Q: The target is UPF0235 protein SAMN02745702_02688, from Desulfovibrionaceae.

Target sequence: MPLPEYAKQHDSEHWTLDVWVQPGAKKSQVEGLHDGCLKIRLMAPAVENKANKALVAFIAKELSLKKNKVQIFRGEKNRRKTVMVEAGAEPSWPV

Starting nanobody, numbered sequentially along its chain: QVQLQESGGGLVQPGGSLRLSCAASGDFLRLPAVGWYRQAPGHQRELVAVKNVPDPDEYTESVKGRFTISRDNARKMVYLQMNSLKPEDTAVYYCNAVSRRLLDDGIKEYEYWGQGTQVTVSS

In silico complex, binder last:
Amino acid sequence: MPLPEYAKQHDSEHWTLDVWVQPGAKKSQVEGLHDGCLKIRLMAPAVENKANKALVAFIAKELSLKKNKVQIFRGEKNRRKTVMVEAGAEPSWPV
Amino acid sequence: QVQLQESGGGLVQPGGSLRLSCAASGDFLRLPAVGWYRQAPGHQRELVAVKNVPDPDEYTESVKGRFTISRDNARKMVYLQMNSLKPEDTAVYYCNAVSRRLLDDGIKEYEYWGQGTQVTVSS
């Protein structure tokens, strides 16, 4: 299967996802694609660091990875973020 | 917590080759940037090469085509293959790595350095 538009593999253990994040939701969920990014609504306050921590936890859960395998690489202060994940096999992409 | 230890330095004639190795301890896969810097006497420490993930690798102009950086995630190793060495490559070479952590007050970058290994290119 080809990778989703939002995902890239960089080496055997490193993958990135481009995400579009909207905090302040009643529940955290994937909402499809937005401008080539994986759109995610987060149940977290619109407070930068809390939303970022919730995003890391949400992505780790969605991909069945430990949280320490997920990091925000770029876009810490922006809705559009690049998230890097460590996985020895291709993650199960949500869409 | 990452510790870096270089090896492979030495004395070599101009035109020769050396391969530097850097052994990392700790969480190597969380290092989006690993690389090599060098410092000659009387000069500031300068970038030589960086193996980046996800960004492209970087080389200082004077080593392009002669040096190759590589990374072995399974062995937690960073290598610098140095070919066509010149006297101006003489320096202490330092392994370097950058990690990023999401803390309560934001993402912080941490730098780690090895102790250095001497490379001397001389007749």

A: All structures and binding effects discussed here are computed predictions, not measurements.

Q: The first trial is R100G, in the binder's CDR3. The arginine lies against target F73 and hydrogen-bonds to its backbone. What happens?

A: The swap is predicted to weaken binding greatly, and no reliable pose emerges. Glycine has no side chain to make either contact and may also loosen the loop. The starting design stays.

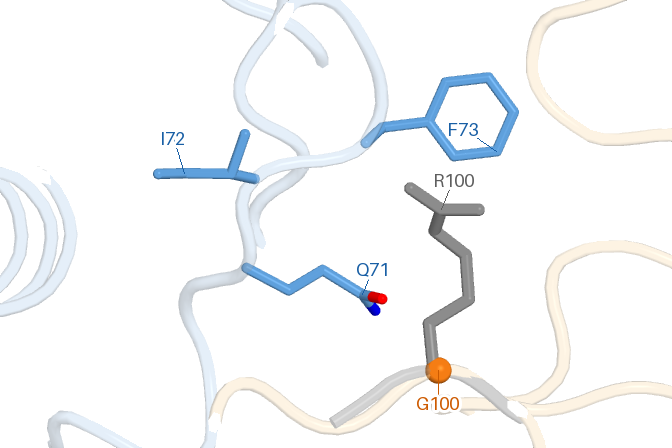
R100G near target Q71, I72 and F73, with the old side chain gray, the new one orange and target residues blue. These views use one predicted model apiece and draw its polar contacts as dashes; the text goes by what most predictions agree on, which may be fewer bonds.

Q: Next come L29Q in CDR1 and P54T in CDR2. L29 rests on target E13, H14 and E86, with a backbone hydrogen bond to H14. P54 sits against target H10, T16 and F73.

A: Predicted affinity is far lower, with no dependable pose. Two nonpolar contacts turn polar at once, which may be the cost, but their effects cannot be separated.

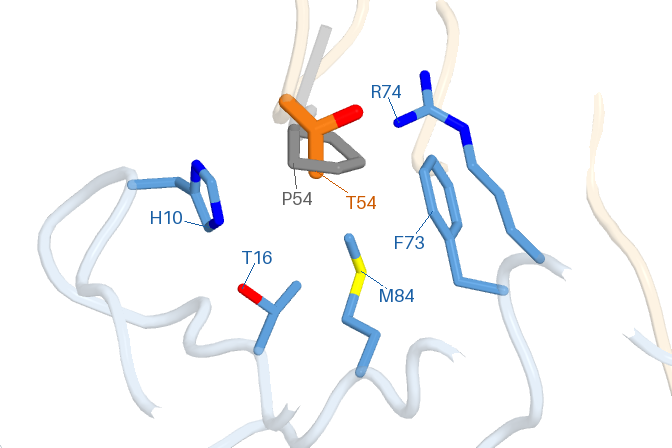
P54T beside target H10, T16, F73, R74 and M84.

Q: What about G106R in CDR3, where the glycine only grazes target N49 and E76?

A: This is predicted to strengthen binding and is carried forward. R106 packs against target K77 despite their like charges. Binder R30 gains a salt bridge to target E86, and binder D105 settles against target N49 and K50, while binder D104 loses its bonds to target N49 and K53. Replacing a flexible glycine may help by reshaping the loop.

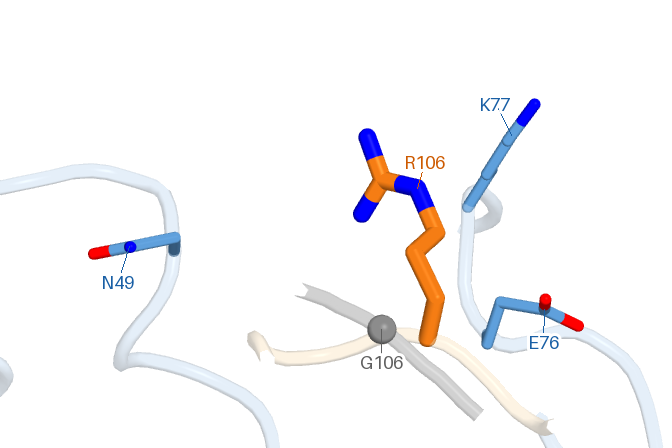
G106R with target N49, E76 and K77.

Q: Now L29S with R106S, replacing the leucine on target E13, H14 and E86 and the arginine on target K77?

A: The pair is predicted to be highly deleterious, and the binder cannot be placed with confidence. Serine is probably too short to cover either surface, though either swap could dominate.

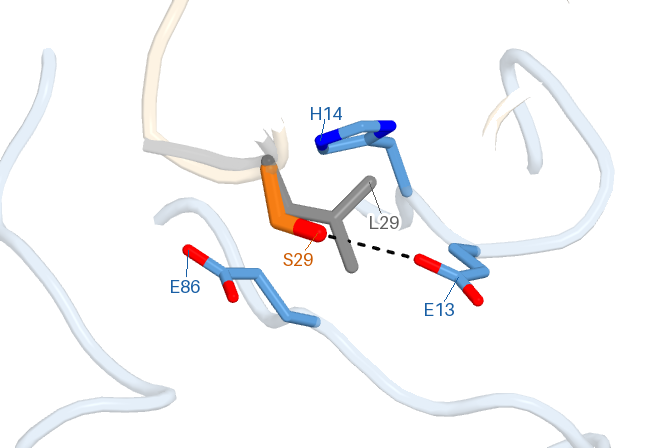
L29S near target E13, H14 and E86.

Q: In CDR2, V53 touches target H10 and H14, and P54 touches target H10, T16 and F73. How do V53I and P54A fare?

A: Together they are predicted to stabilize the complex, and both join the best design so far. I53 also reaches target M84, while A54 keeps H10 and F73 but gives up T16. Binder R100 trades target F73 for a salt bridge to E76. A slightly longer nonpolar side chain beside a smaller one may fit these strands better, but neither swap earns the credit alone.

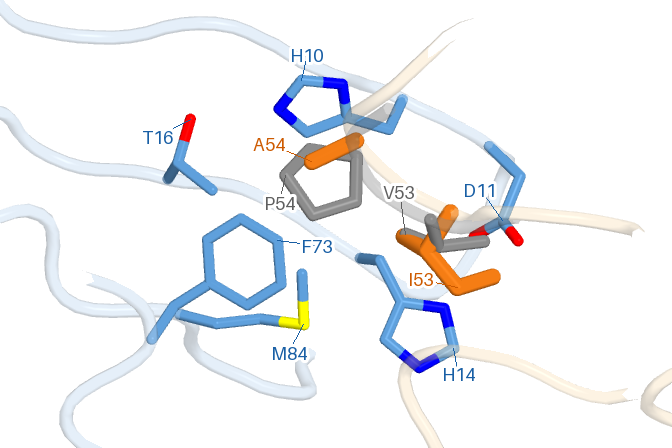
V53I and P54A among target H10, D11, H14, T16, F73 and M84.

Q: The next trial pairs L29N with L102Y. L29 has its usual contacts, and L102, in CDR3, lies on target helix residues K53 and V56.

A: Binding is predicted to be much weaker. N29 keeps only the backbone bond to target H14, and binder framework residue N73 loses its hydrogen bond to target E13. Y102 moves to target N52, I72 and E76, hydrogen-bonding to the last. Those gains apparently cannot replace the packing of the two leucines.

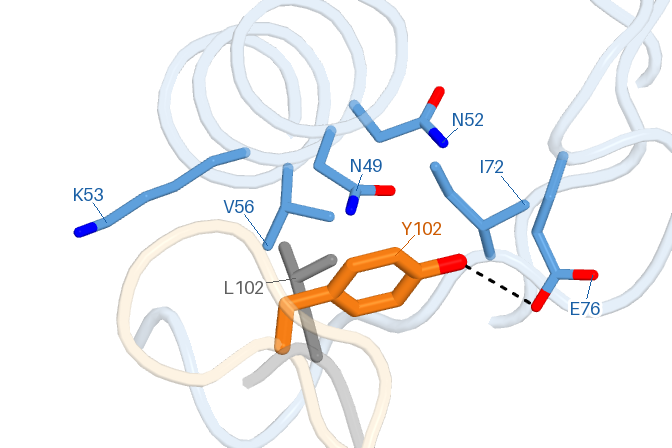
L102Y with target N49, N52, K53, V56, I72 and E76.

Q: What does P32Y do in CDR1, where the proline leans on target F73?

A: It is predicted to impair binding and is set aside. Tyrosine still packs on F73. Binder R100 exchanges its salt bridge with target E76 for a bond to the F73 backbone, binder R30 loses a bond to target Q71, and binder D27 approaches the similarly charged target E86. These shifts may outweigh any benefit of the ring.

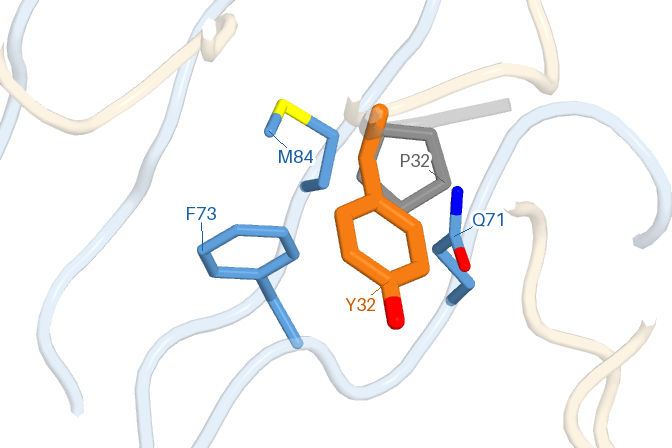
P32Y near target Q71, F73 and M84.

Q: And P32Y together with V98R, at a CDR3 position with no consistent target contact?

A: Predicted affinity is higher than for the best design so far, so both swaps stay. Y32 packs on target F73 with much the same shifts as before, and binder I53 gains a backbone hydrogen bond to target H10. Comparison with P32Y alone credits V98R, at least alongside the tyrosine. R98 makes no steady target contact either, so its effect is presumably indirect.

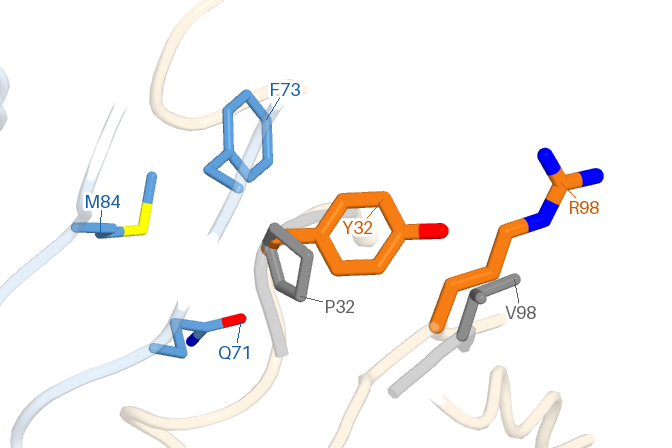
P32Y and V98R, shown with target Q71, F73 and M84.

Q: Binder D27, in CDR1, now sits near another negative charge, target E86. What follows from D27Y?

A: The swap is predicted to destabilize the complex severely, leaving no trustworthy pose. The contacts do not explain this, since it removes an apparent repulsion. Perhaps aspartate supports the loop's shape, or tyrosine is too bulky.

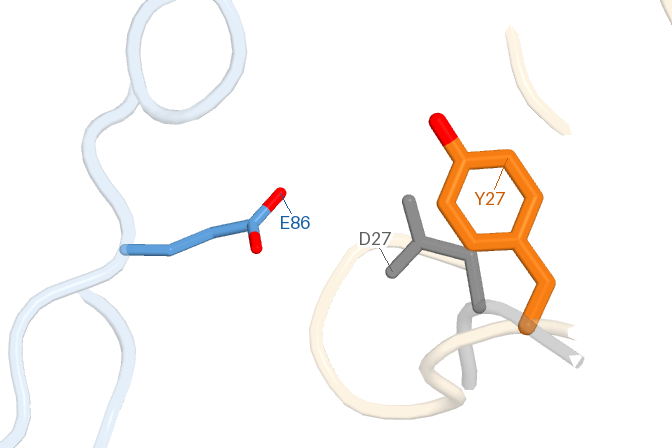
D27Y near target E86, with the variant overlaid on the earlier design's pose.

Q: How about L29Y with D105E? L29 still covers target E13, H14 and E86. D105, in CDR3, packs on target N49 and K50 and hydrogen-bonds to the backbone of K50 and K53.

A: A large loss of affinity is predicted. Y29 keeps the H14 backbone bond but packs only on E86, and the bonds from binder R30 to target E86 and binder N73 to target E13 disappear. E105 has just a backbone bond to target N49. Both larger side chains seem to fit poorly.

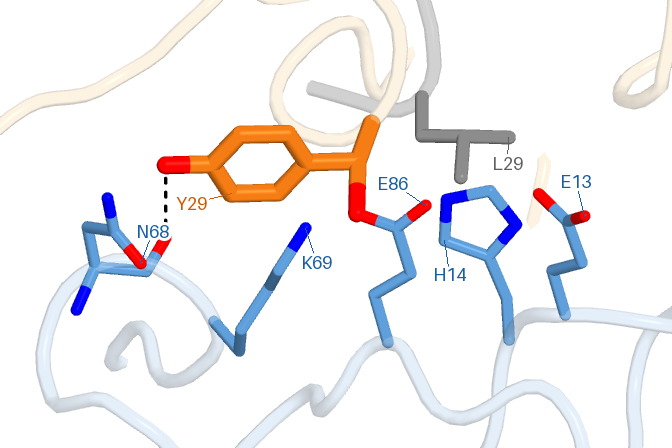
L29Y among target E13, H14, N68, K69 and E86.

Q: What if that aspartate on the target helix changes alone, as D105W?

A: This is predicted to impair binding severely. Tryptophan packs on target N49 and K53 and makes a backbone bond to N49, but the bonds to the K50 and K53 backbone are gone. A short carboxylate is well suited to accepting hydrogen bonds from exposed amides at the start of a helix, a role the ring probably cannot fill.

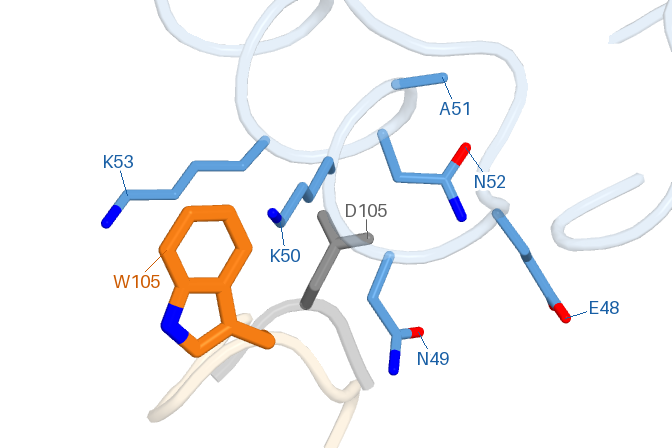
D105W against target residues E48 through K53.

Q: Next are R100Y and I107Y in CDR3. R100 packs on target Q71 and F73 and bonds to the F73 backbone. I107 packs on target I72 and E76, with a backbone bond to E76.

A: The combination is predicted to be deleterious. Y100 still touches F73 and makes a backbone bond to Q71. Y107 leaves E76 for V56, Q71 and I72, while binder L102 loses target V56. The rings may crowd out existing contacts, though the cost cannot be assigned to one.

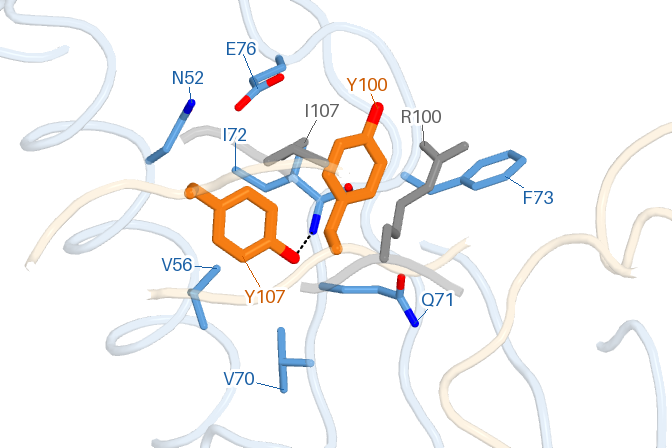
R100Y and I107Y with target N52, V56, V70, Q71, I72, F73 and E76.

Q: Then L29Q with D105L, changing the leucine by target H14 and the aspartate on the helix backbone?

A: Predicted affinity is much lower. Q29 hydrogen-bonds to target E13, but no longer packs on H14 or E86, and binder N73 loses its own E13 bond. L105 packs on target N49, K50 and K53, yet its side chain cannot hydrogen-bond. Each position seems to need the chemistry it had.

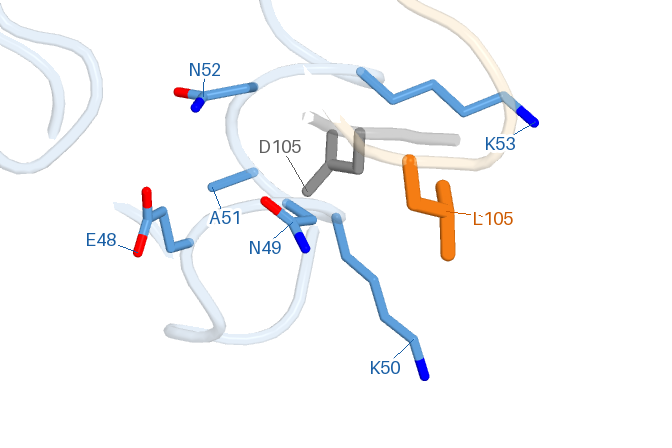
D105L beside target residues E48 through K53.

Q: Binder R30 bonds to the target N68 backbone and forms a salt bridge with E86. Binder I53 packs on target H10, H14 and M84, with a backbone bond to H10. What do R30K and I53T give?

A: They are predicted to weaken binding sharply. K30 keeps both interactions but lies near the positive target K69. T53 keeps the backbone bond but stops packing on H10. Repulsion and reduced nonpolar contact may both contribute.

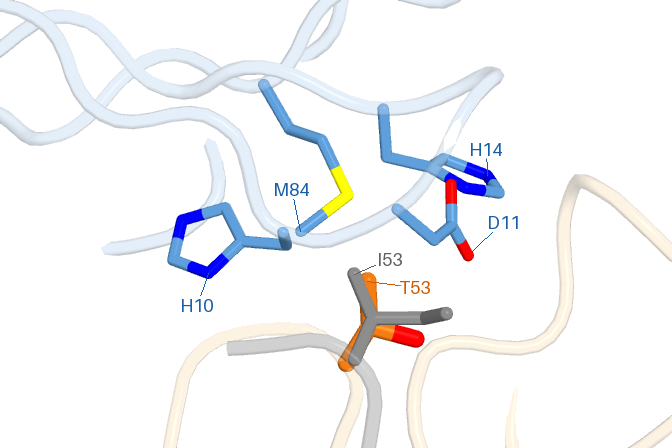
I53T near target H10, D11, H14 and M84.

Q: What about D55Y with D105E? D55, in CDR2, forms a salt bridge with target R74, and D105 holds the helix backbone.

A: The complex is predicted to be far less stable. Y55 packs on target F73 and hydrogen-bonds to R74, but the charge pairing is gone, and binder A54 loses target H10. E105 again misses the K50 and K53 backbone, suggesting that the same charge on a longer side chain is not enough.

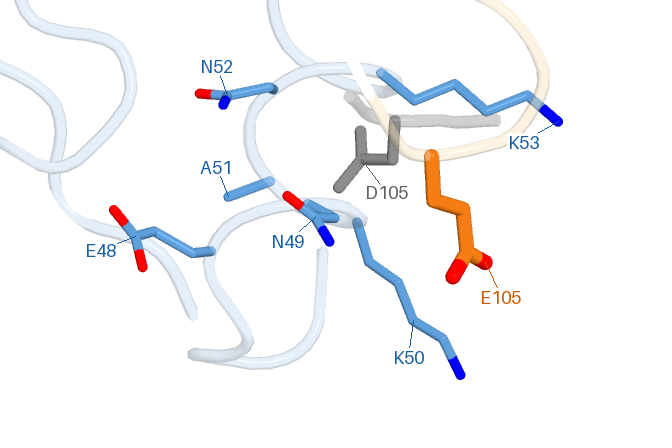
D105E alongside target residues E48 through K53.

Q: And I53H alone, replacing the isoleucine on target H10, H14 and M84?

A: It is predicted to be strongly deleterious, with no convincing pose. A polar, flat ring probably suits this spot less well than the branched hydrocarbon of valine or isoleucine.

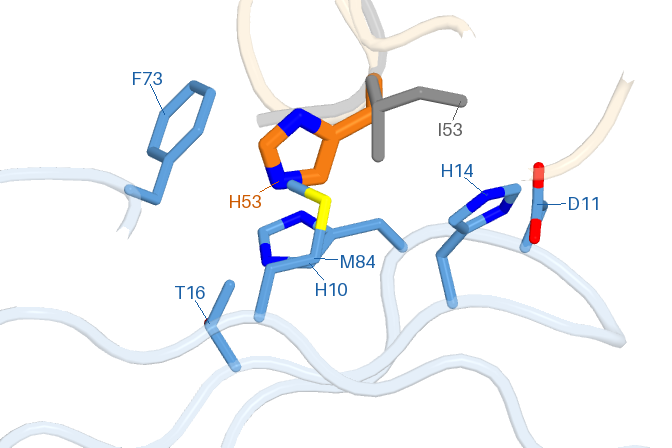
I53H among target H10, D11, H14, T16, F73 and M84, with the variant overlaid on the earlier design's pose.

Q: Now L102D with D105E? L102 currently packs on target N52, K53 and V56, near where D105 meets the helix.

A: Predicted affinity is lower. D102 only brushes target V56, V70, Q71 and I72, a mostly nonpolar surface that is likely unwelcoming to a charge. E105 keeps just a backbone bond to target N49. The predicted loss is smaller than in the other D105E pairs, hinting that their partner swaps added to the damage.

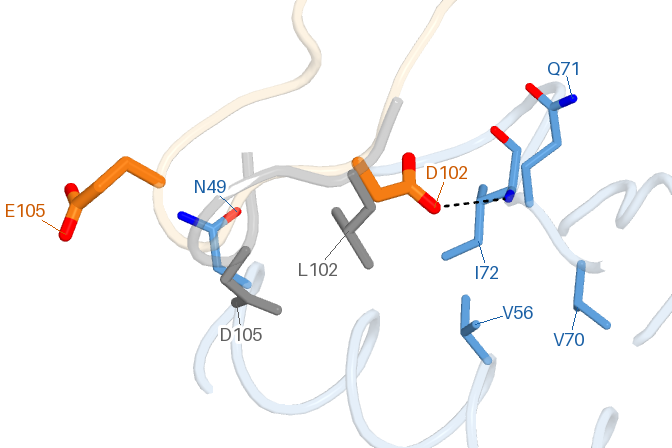
L102D and D105E near target N49, V56, V70, Q71 and I72, with the old binder overlaid on the new pose.

Q: The binder's own N52, in CDR2, has no lasting target contact. What does N52I do?

A: It is predicted to be about neutral and is not kept. I52 packs on target F73, but binder R100 stops doing so, and binder I53 loses its backbone bond to target H10. Gain and losses may cancel.

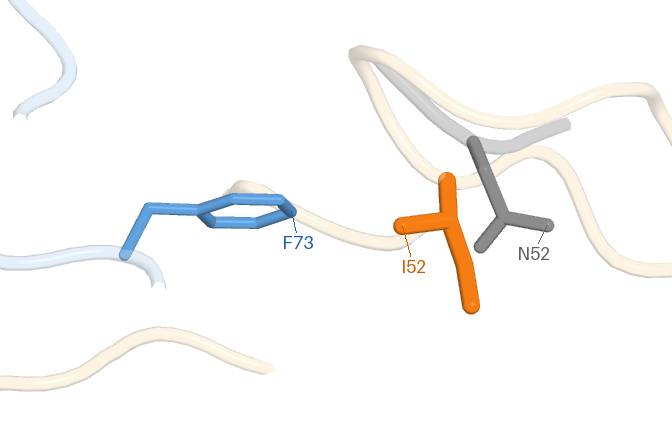
N52I next to target F73.

Q: Which design is best overall?

A: The one carrying G106R, V53I, P54A, P32Y and V98R. Its predicted affinity is far higher than the starting design's, and its interface is modelled with confidence.

Its sequence is: QVQLQESGGGLVQPGGSLRLSCAASGDFLRLYAVGWYRQAPGHQRELVAVKNIADPDEYTESVKGRFTISRDNARKMVYLQMNSLKPEDTAVYYCNARSRRLLDDRIKEYEYWGQGTQVTVSS

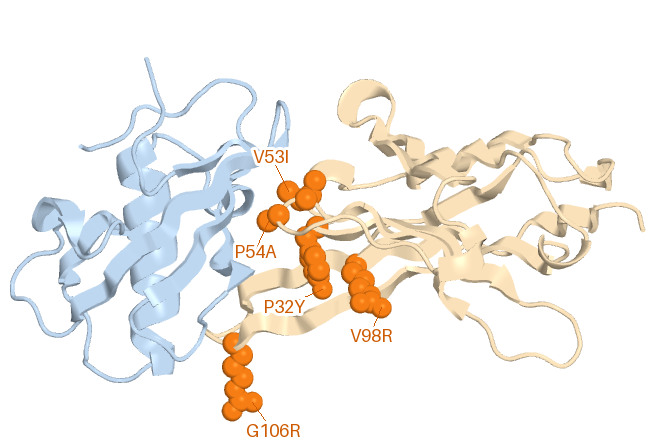
The whole final complex, with the target pale blue, the binder pale orange and side chains that differ from the start as orange spheres.

Q: What does this target want from a binder?

A: On the strands around target H10, H14, M84 and E86, the predictions favor aliphatic side chains: I53 with a small A54, and L29, although that leucine is only ever replaced alongside another swap. Target F73 is covered by binder Y32, A54 and R100, with the tyrosine favored only in the company of R98.

At the target helix, they favor a short aspartate at binder position 105 to bond to the backbone, with nonpolar L102 nearby and I107 on target I72 and E76. Arginine is preferred to glycine at 106. The favored design also keeps salt bridges from binder R30 to target E86 and binder D55 to target R74, and hydrogen bonds from binder N73 to target D11 and E13.

The predictions argue against glycine at binder position 100, tyrosine at 27, polar residues at 29 or 53, and longer or nonpolar replacements at 105. Extra bulk that displaces existing packing or backbone hydrogen bonds is generally predicted to weaken binding.